Changing a nanobody against a TfoX/Sxy family protein

The target was a TfoX/Sxy family protein from Pseudomonadota, or possibly one domain of it. Its site lay mostly on strands and loops, where a cluster of aromatic side chains was bordered by arginines, with further basic residues in a helical stretch.

Target sequence: MANSLAGEVAYTLRGLGDVEVRRFFAGSSLRLGGVQFAFVMKGVLYLRVNDLTRGKFEDAGCKPFSYAGGDRKMTVASYYEAPADVMEDPSMLRRWVRDAHRAAIQAKSAGRRGWQRRAKRT

Starting nanobody (VHH): QVQLQESGGGSVQAGGSLKLSCAASGRTSSILIMGWFRQAPGQDREFVATILGNGITQYADSVKGRFTISRDNAKNTGYLQMNSLKPEDTAVYYCAAINELEGDTADDYDYWGQGTQVTVSS

Predicted starting complex, target first:
């Protein structure tokens, strides 16, 4: 299957730069500048969030990605469903993706800080 | 803060098998995805396989059907069963982990082991 939703989203976002679509488990990941900002699973686009942006997703009634972990539902609070009205409006989608990309960059910067300590202190 | 330790590397003849282990310690509840990467001399780190906490897997095309990734969440340990080994599989194998739903490139991973050498002779 040529991933129709992920491909359609990448096409809509082409003005932001080169959006890469890759296979990611049973779905597709979307990257901009080498940084994952979204994924598609089971026909739903999920966007990266942070503490500054999560509220607008929740206000829109969107839920975080979840999956079965043993006999319990596991929630991935860093990725939320994109709202339907965002999906229908290319300008809104581009704005929300810019926010998602910024959130993803911030997360990578925070994660990387734990690795650099030795060279700085000698 | 997660520490990863690989074991089980070594030398085998082509067609042989090896099983690598990756023991995780520290804040292991922050591990969503475990993965294996490999690096041959003069090449970039190459994705091999990933596994989500619920057992869903993804493999590089070059190893699919020959390698099996698994994890034992009770022991905080991941495994890579490598069958039908070829000289092209010769590399240092790295265990990696992240607490995000990402992992199709090495740059996604926050935690890395030290690596274990696998050498496959013709």

Residues are numbered sequentially along each chain, without an antibody scheme. Binding was never measured; all structures and outcomes were computed predictions.

At the start, binder Leu32 and Ile33 in CDR1, with Leu52, Asn54, Ile56 and Gln58 in CDR2, covered target Phe24, Phe25 and Tyr67. In CDR3, Leu101 entered a hydrophobic pocket, while its acidic neighbours paired with target Arg31 and Arg48. Each step altered the best design so far, called the parent sequence.

Step 1. The change L32Y was assessed in CDR1, and the verdict was a large predicted loss. Binder Leu32 had rested against target Tyr67, whereas the variant could not be placed reliably on the target. The larger, more rigid ring may have been hard to accommodate. Leucine was retained.

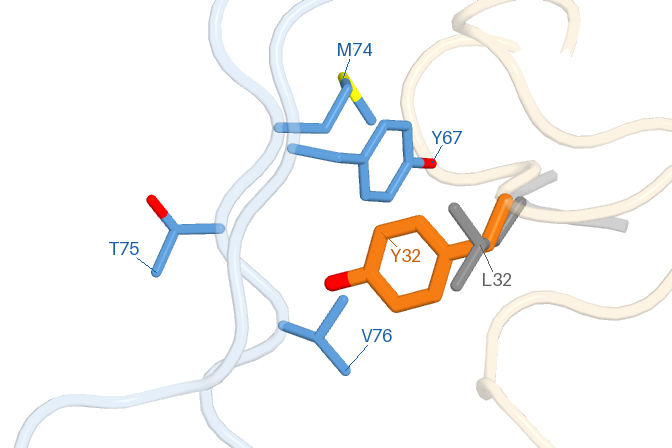
L32Y beside target Tyr67, Met74, Thr75 and Val76, with the old side chain gray, the new one orange and target residues blue. Only one of the repeated predictions is pictured each time, with dashes for its possible hydrogen bonds; a bond that most other predictions lack is treated as absent in the text.

Step 2. The binder with L52F in CDR2 and E102G in CDR3 was predicted to be weaker than the parent sequence. Its Leu52 had touched target Phe25 and Tyr67, and its Glu102 had met target Gln36 and formed a salt bridge with Arg48. No dependable complex emerged. Added bulk or a looser loop could have been responsible, and both changes were dropped.

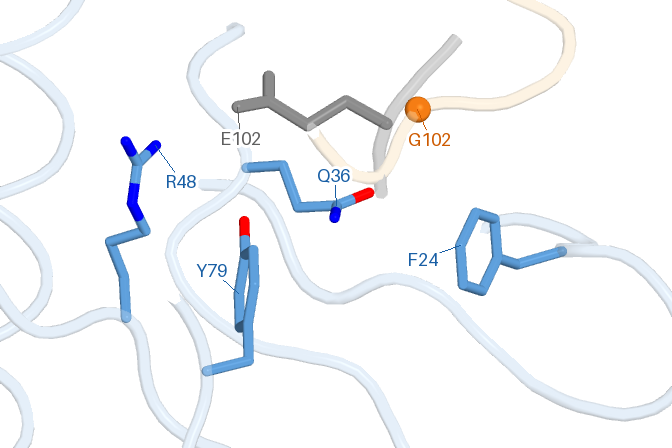
E102G with target Phe24, Gln36, Arg48 and Tyr79.

Step 3. Against the target, the form with L101W and D108Q, both in CDR3, was predicted to perform worse than the parent sequence. Binder Leu101 had occupied the pocket of target Phe24, Phe39, Phe65 and Val76, while binder Asp108 had paired with target Arg31. The new arrangement was uncertain, leaving crowding and lost charge as possible causes. Neither change was kept.

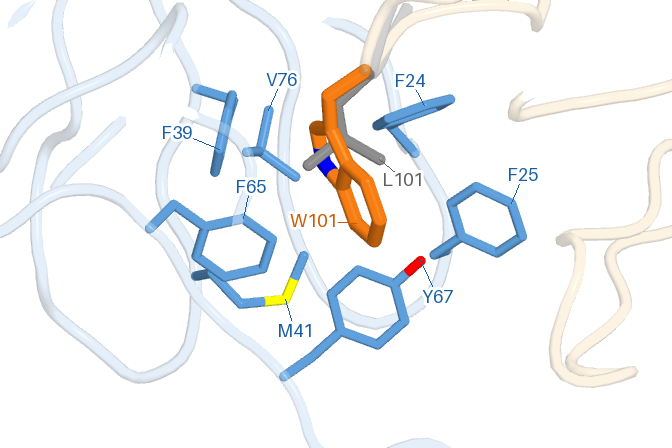
L101W among target Phe24, Phe25, Phe39, Met41, Phe65, Tyr67 and Val76.

Step 4. For I56M in CDR2, the verdict was a predicted gain. Methionine lay against target Phe25 just as isoleucine had, so the contacts alone did not explain the difference. An unbranched, flexible chain with a polarizable sulfur may have fitted the ring more comfortably. I56M entered the parent sequence.

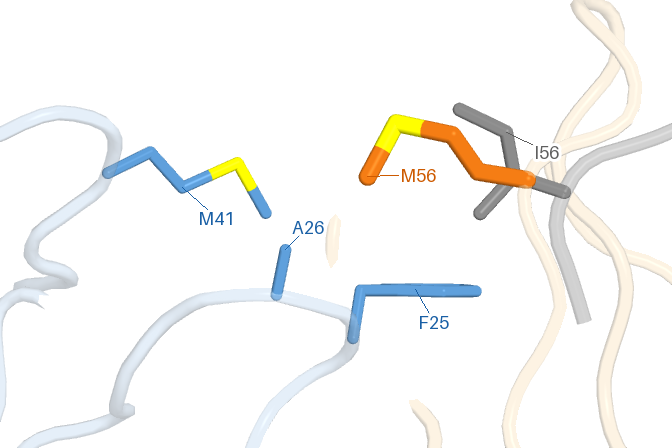
I56M near target Phe25, Ala26 and Met41.

Step 5. The binder with L101G and Y111W in CDR3 was predicted to be far weaker than the parent sequence. Glycine removed the side chain that had met target Phe24, Phe39 and Phe65, whereas binder Tyr111 had made no lasting contact. The variant found no convincing placement. An emptied pocket was a plausible cause, although the tryptophan could have contributed, and both changes were discarded.

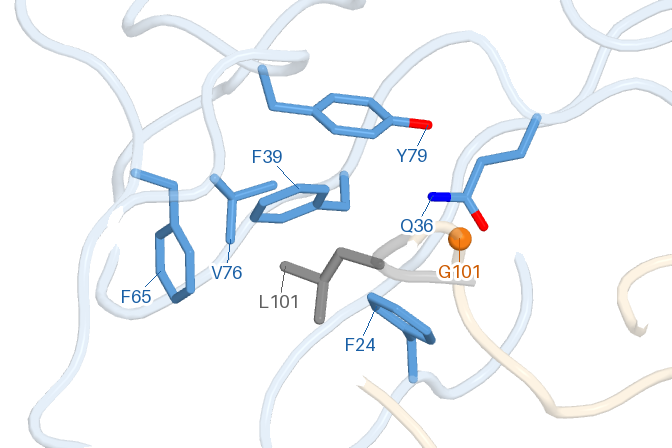
L101G laid onto the earlier pose, with target Phe24, Gln36, Phe39, Phe65, Val76 and Tyr79.

Step 6. The form with L101V and D108Q performed worse than the parent sequence in the prediction. Binder Val101 still occupied the pocket and held a backbone hydrogen bond to target Gln36, but binder Gln108 only grazed target Arg31, the aspartate's former partner. The salt bridge from binder Asp61 to target Arg23 also disappeared. New bridges to target Arg22 and Lys108 apparently did not compensate, and the parent sequence stood.

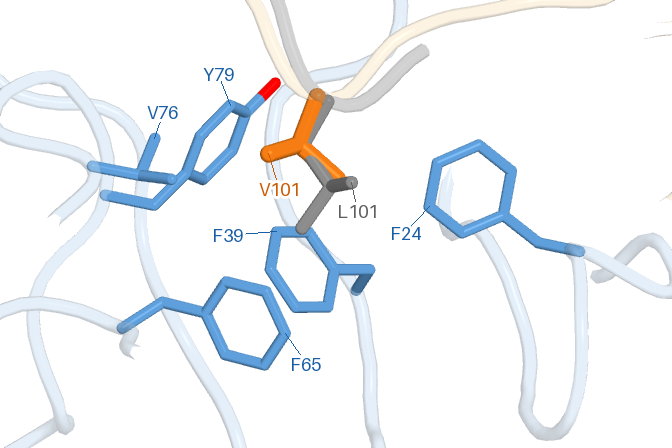
L101V among target Phe24, Phe39, Phe65, Val76 and Tyr79.

Step 7. I51L in CDR2 and D108L in CDR3 were assessed together, and the verdict was a predicted loss. Binder position 51 gave up a marginal contact with target Phe25. The nanobody also docked differently: its Leu108 lay among target Phe24, Phe39, Phe65, Val76 and Tyr79, whereas the aspartate had paired with Arg31. The pocket may have attracted the new hydrophobic side chain at the expense of the earlier arrangement. Both changes were set aside.

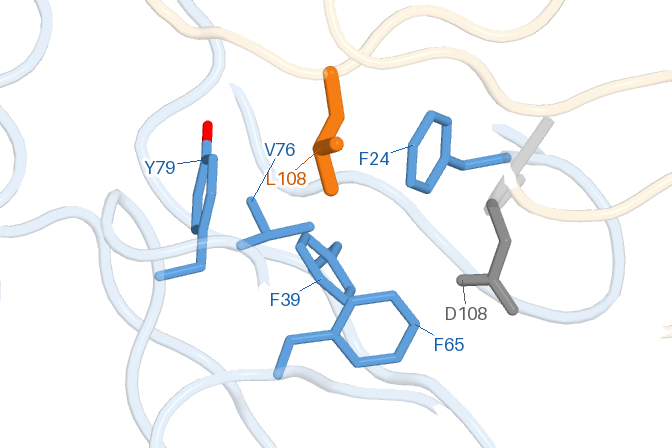
D108L with target Phe24, Phe39, Phe65, Val76 and Tyr79, the old binder laid onto the new pose.

Step 8. The binder with Y109S in CDR3 was predicted to be much weaker than the parent sequence. Its Tyr109 had no persistent target contact, yet the serine variant could not be docked with confidence. The contacts offered no explanation, though the ring may have supported the shape of CDR3 from within the nanobody. Tyrosine stayed.

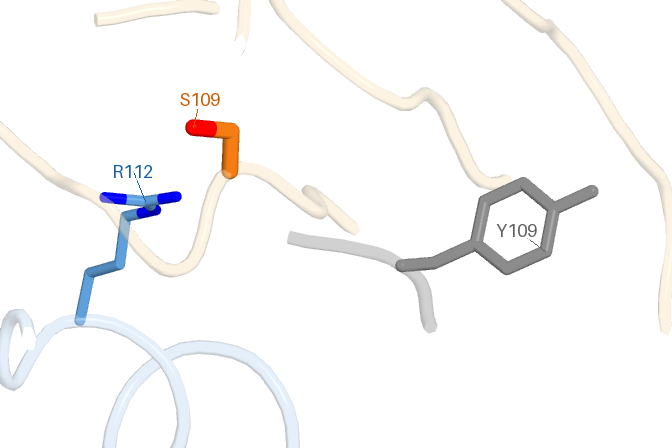
Y109S laid onto the earlier pose, with target Arg112.

Step 9. Against the target, the T105I form was predicted to perform far worse than the parent sequence. Thr105 in CDR3 had only brushed target Arg22 and Arg31, and the variant had no well-defined binding mode. Replacing a hydroxyl with a larger hydrocarbon group probably suited these charged surroundings poorly. The change was rejected.

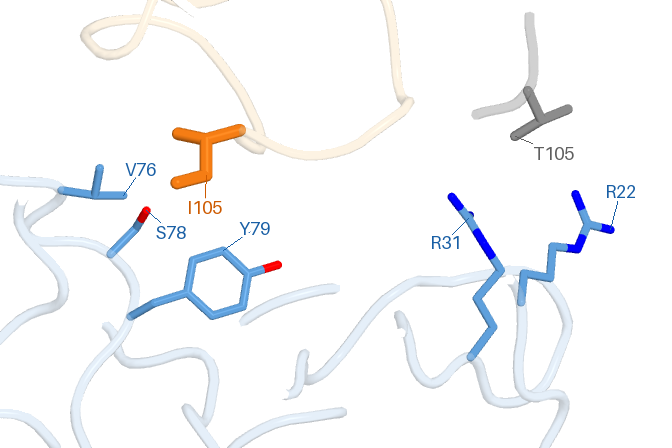
T105I laid onto the earlier pose, with target Arg22, Arg31, Val76, Ser78 and Tyr79.

Step 10. For I51Y in CDR2 with D104F in CDR3, the verdict was a predicted loss. Binder Tyr51 made no consistent target contact, and binder position 104 traded a salt bridge with target Arg31 for packing against Phe24 and Phe25. Other contacts shifted, with binder Met56 reaching target Met41 and binder Gln58 leaving target Phe24. The added aromatic contact apparently did not cover the cost of the pair, and neither was kept.

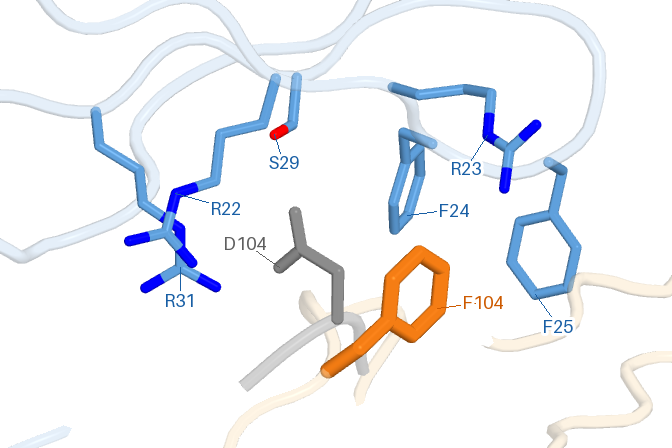
D104F with target Arg22, Arg23, Phe24, Phe25, Ser29 and Arg31.

Step 11. The binder with Q58S in CDR2 and E102L in CDR3 was predicted to be far weaker than the parent sequence. Its Gln58 had lain against target Phe24 and Phe25 and hydrogen-bonded to the backbone of Arg23 and Phe25. Its Glu102 had bridged to target Arg48 and Lys108. No trustworthy complex resulted. Serine was perhaps too short to reach the target backbone, but the two effects could not be separated. The parent sequence was unchanged.

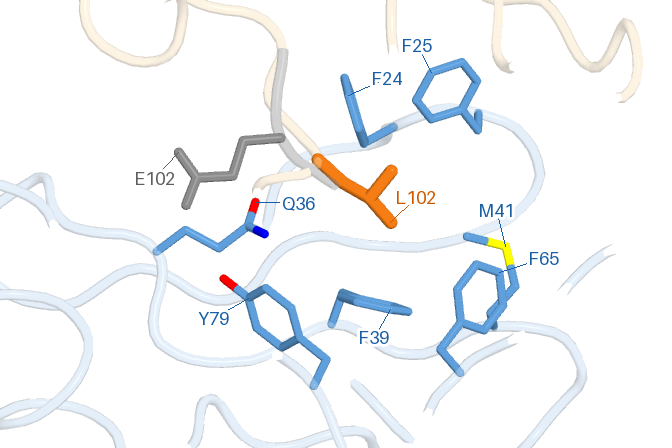
E102L with target Phe24, Phe25, Gln36, Phe39, Met41, Phe65 and Tyr79.

Step 12. The G53I form was predicted to perform on a par with the parent sequence. In CDR2, Ile53 settled against target Tyr67, which glycine had scarcely reached, but neighbouring Leu52 lost its hold on that ring. One contact seemed to have replaced another, and new bonds from binder Asp104 to target Arg22 brought no clear benefit. Glycine was retained.

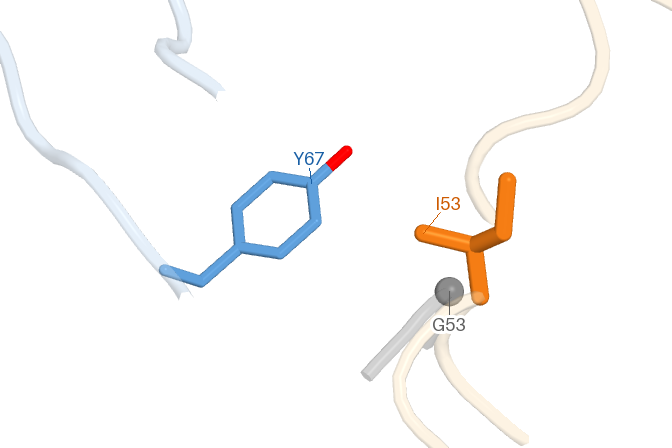
G53I beside target Tyr67.

Step 13. E102A was assessed in CDR3, and the verdict was a large predicted gain. Binder Glu102 had touched target Gln36 and paired with Arg48 and Lys108, whereas alanine merely skimmed Phe24 and Phe25. Nearby, binder Glu100 gained packing against target Arg48, binder Leu101 left target Phe24 and Gln36 and reached Val76, and binder Asp104 switched from target Arg31 to Arg22. The contacts did not readily explain the gain, but a small side chain may have let the loop settle better. Glycine and leucine had been tried here only alongside other changes, so neither gave a clean comparison. E102A joined I56M in the parent sequence.

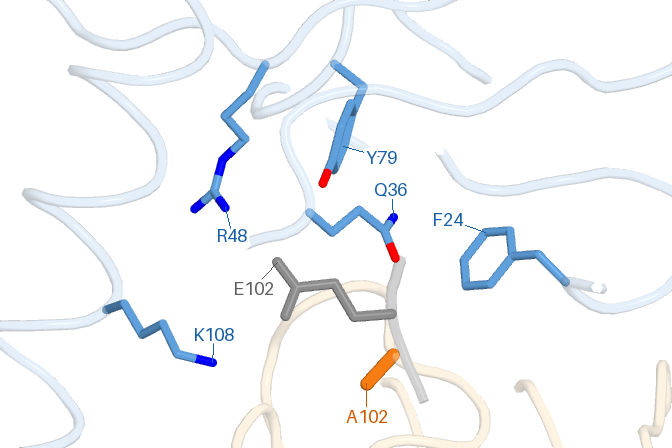
E102A with target Phe24, Gln36, Arg48, Tyr79 and Lys108.

Step 14. The binder with T105I, now in the Ala102 background, was predicted to be far weaker than the parent sequence. Its Thr105 had rested against target Arg31, and isoleucine again left the complex unresolved. The same result in two backgrounds suggested that threonine's size or polarity mattered, and it was kept.

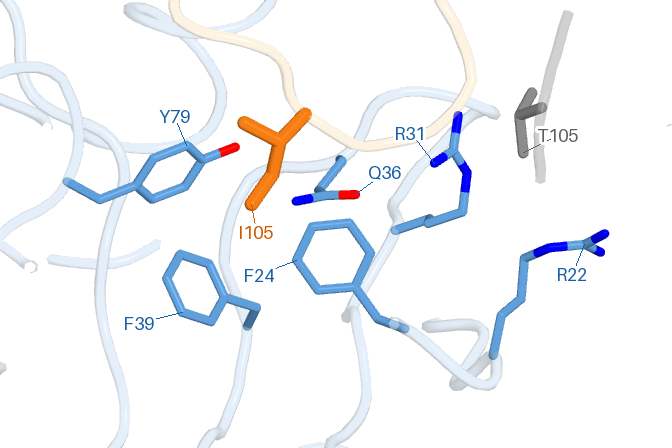
T105I laid onto the earlier pose, with target Arg22, Phe24, Arg31, Gln36, Phe39 and Tyr79.

Step 15. Against the target, the E100D form was predicted to perform about as well as the parent sequence. The shorter CDR3 acid preserved the salt bridge to target Arg48 and the hydrogen bond to Ser78, but lost packing against Arg48 and Tyr79. Binder Leu101 regained target Phe24. Charge seemed to matter more than length, and the change was not adopted at this step.

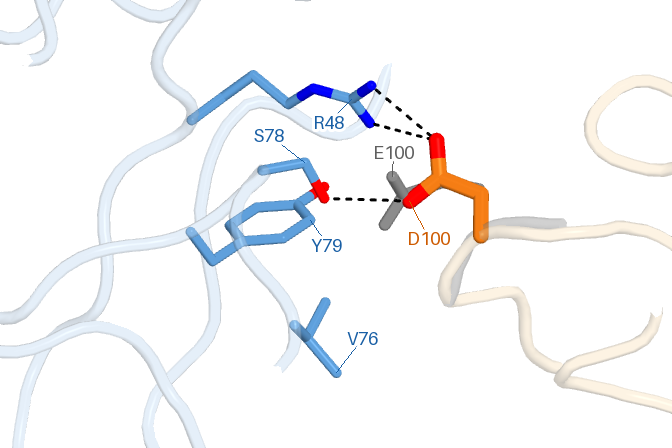
E100D with target Arg48, Val76, Ser78 and Tyr79.

Step 16. For N54P in CDR2 with E100D in CDR3, the verdict was a predicted gain. Binder Asn54 had leaned on target Tyr67, whereas proline lightly touched Ala68, Gly69 and Gly70. Binder Asp100 kept only the bridge to target Arg48, and binder Leu101 exchanged target Phe65 for Phe24. Since E100D alone had been neutral, the gain probably came from proline, perhaps by stiffening CDR2, or from the combination. Both changes entered the parent sequence.

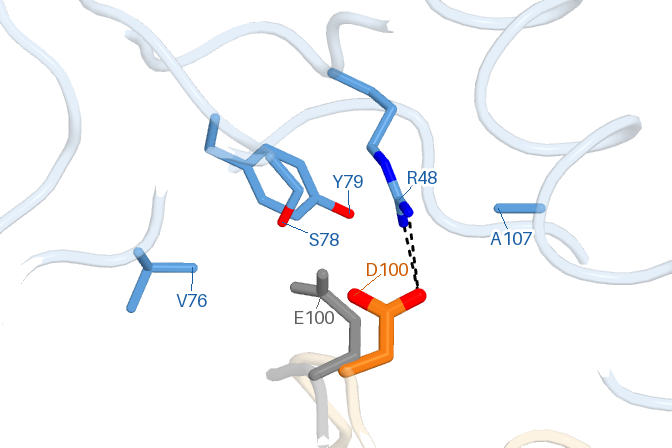
E100D with target Arg48, Val76, Ser78, Tyr79 and Ala107.

Step 17. The binder with L101F was predicted to be weaker than the parent sequence. The CDR3 ring kept leucine's contacts with target Phe24, Phe39, Val76 and Tyr79, and added Phe25, Met41 and Phe65. However, binder Leu32 lost target Val76, and binder Thr105 lost target Arg31. The bulkier residue may have touched more of the pocket while disturbing the fit around it. Leucine was retained.

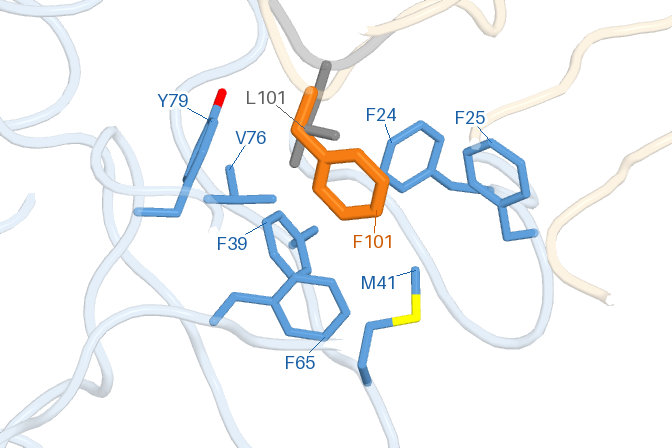
L101F among target Phe24, Phe25, Phe39, Met41, Phe65, Val76 and Tyr79.

The best design came from step 16 and carried N54P, I56M, E100D and E102A. It was predicted to be far better than the starting nanobody, with a confidently modelled interface.

Final sequence: QVQLQESGGGSVQAGGSLKLSCAASGRTSSILIMGWFRQAPGQDREFVATILGPGMTQYADSVKGRFTISRDNAKNTGYLQMNSLKPEDTAVYYCAAINDLAGDTADDYDYWGQGTQVTVSS

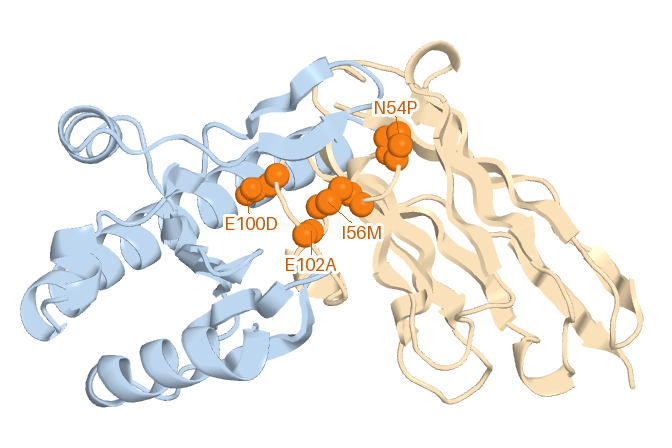
The whole final complex, with the target pale blue, the binder pale orange and side chains that differ from the start as orange spheres.

The predictions favored a binder that met the target's aromatic cluster with medium-sized hydrophobic side chains: Leu101 in the pocket, Leu52 and Met56 against target Phe25 and Tyr67, and Leu32 against target Val76. Binder Gln58 added a hydrogen bond to the target backbone, alanine was preferred at position 102, and Pro54 was favored alongside Asp100. Around this core, binder acids matched target bases: Asp61 with Arg23, either acid at position 100 with Arg48, Asp104 with Arg22, and Asp108 with Arg31 and Lys108.

The predictions disfavored aromatic replacements at binder positions 32 and 101, isoleucine in place of Thr105, and serine in place of Tyr109. Removing binder Gln58, Asp104 or Asp108 also fared poorly, though only paired changes tested these. Overall, fit appeared to matter more than accumulating contacts, since a larger residue in the pocket gave a predicted loss and giving up the salt bridges of Glu102 gave the largest predicted gain.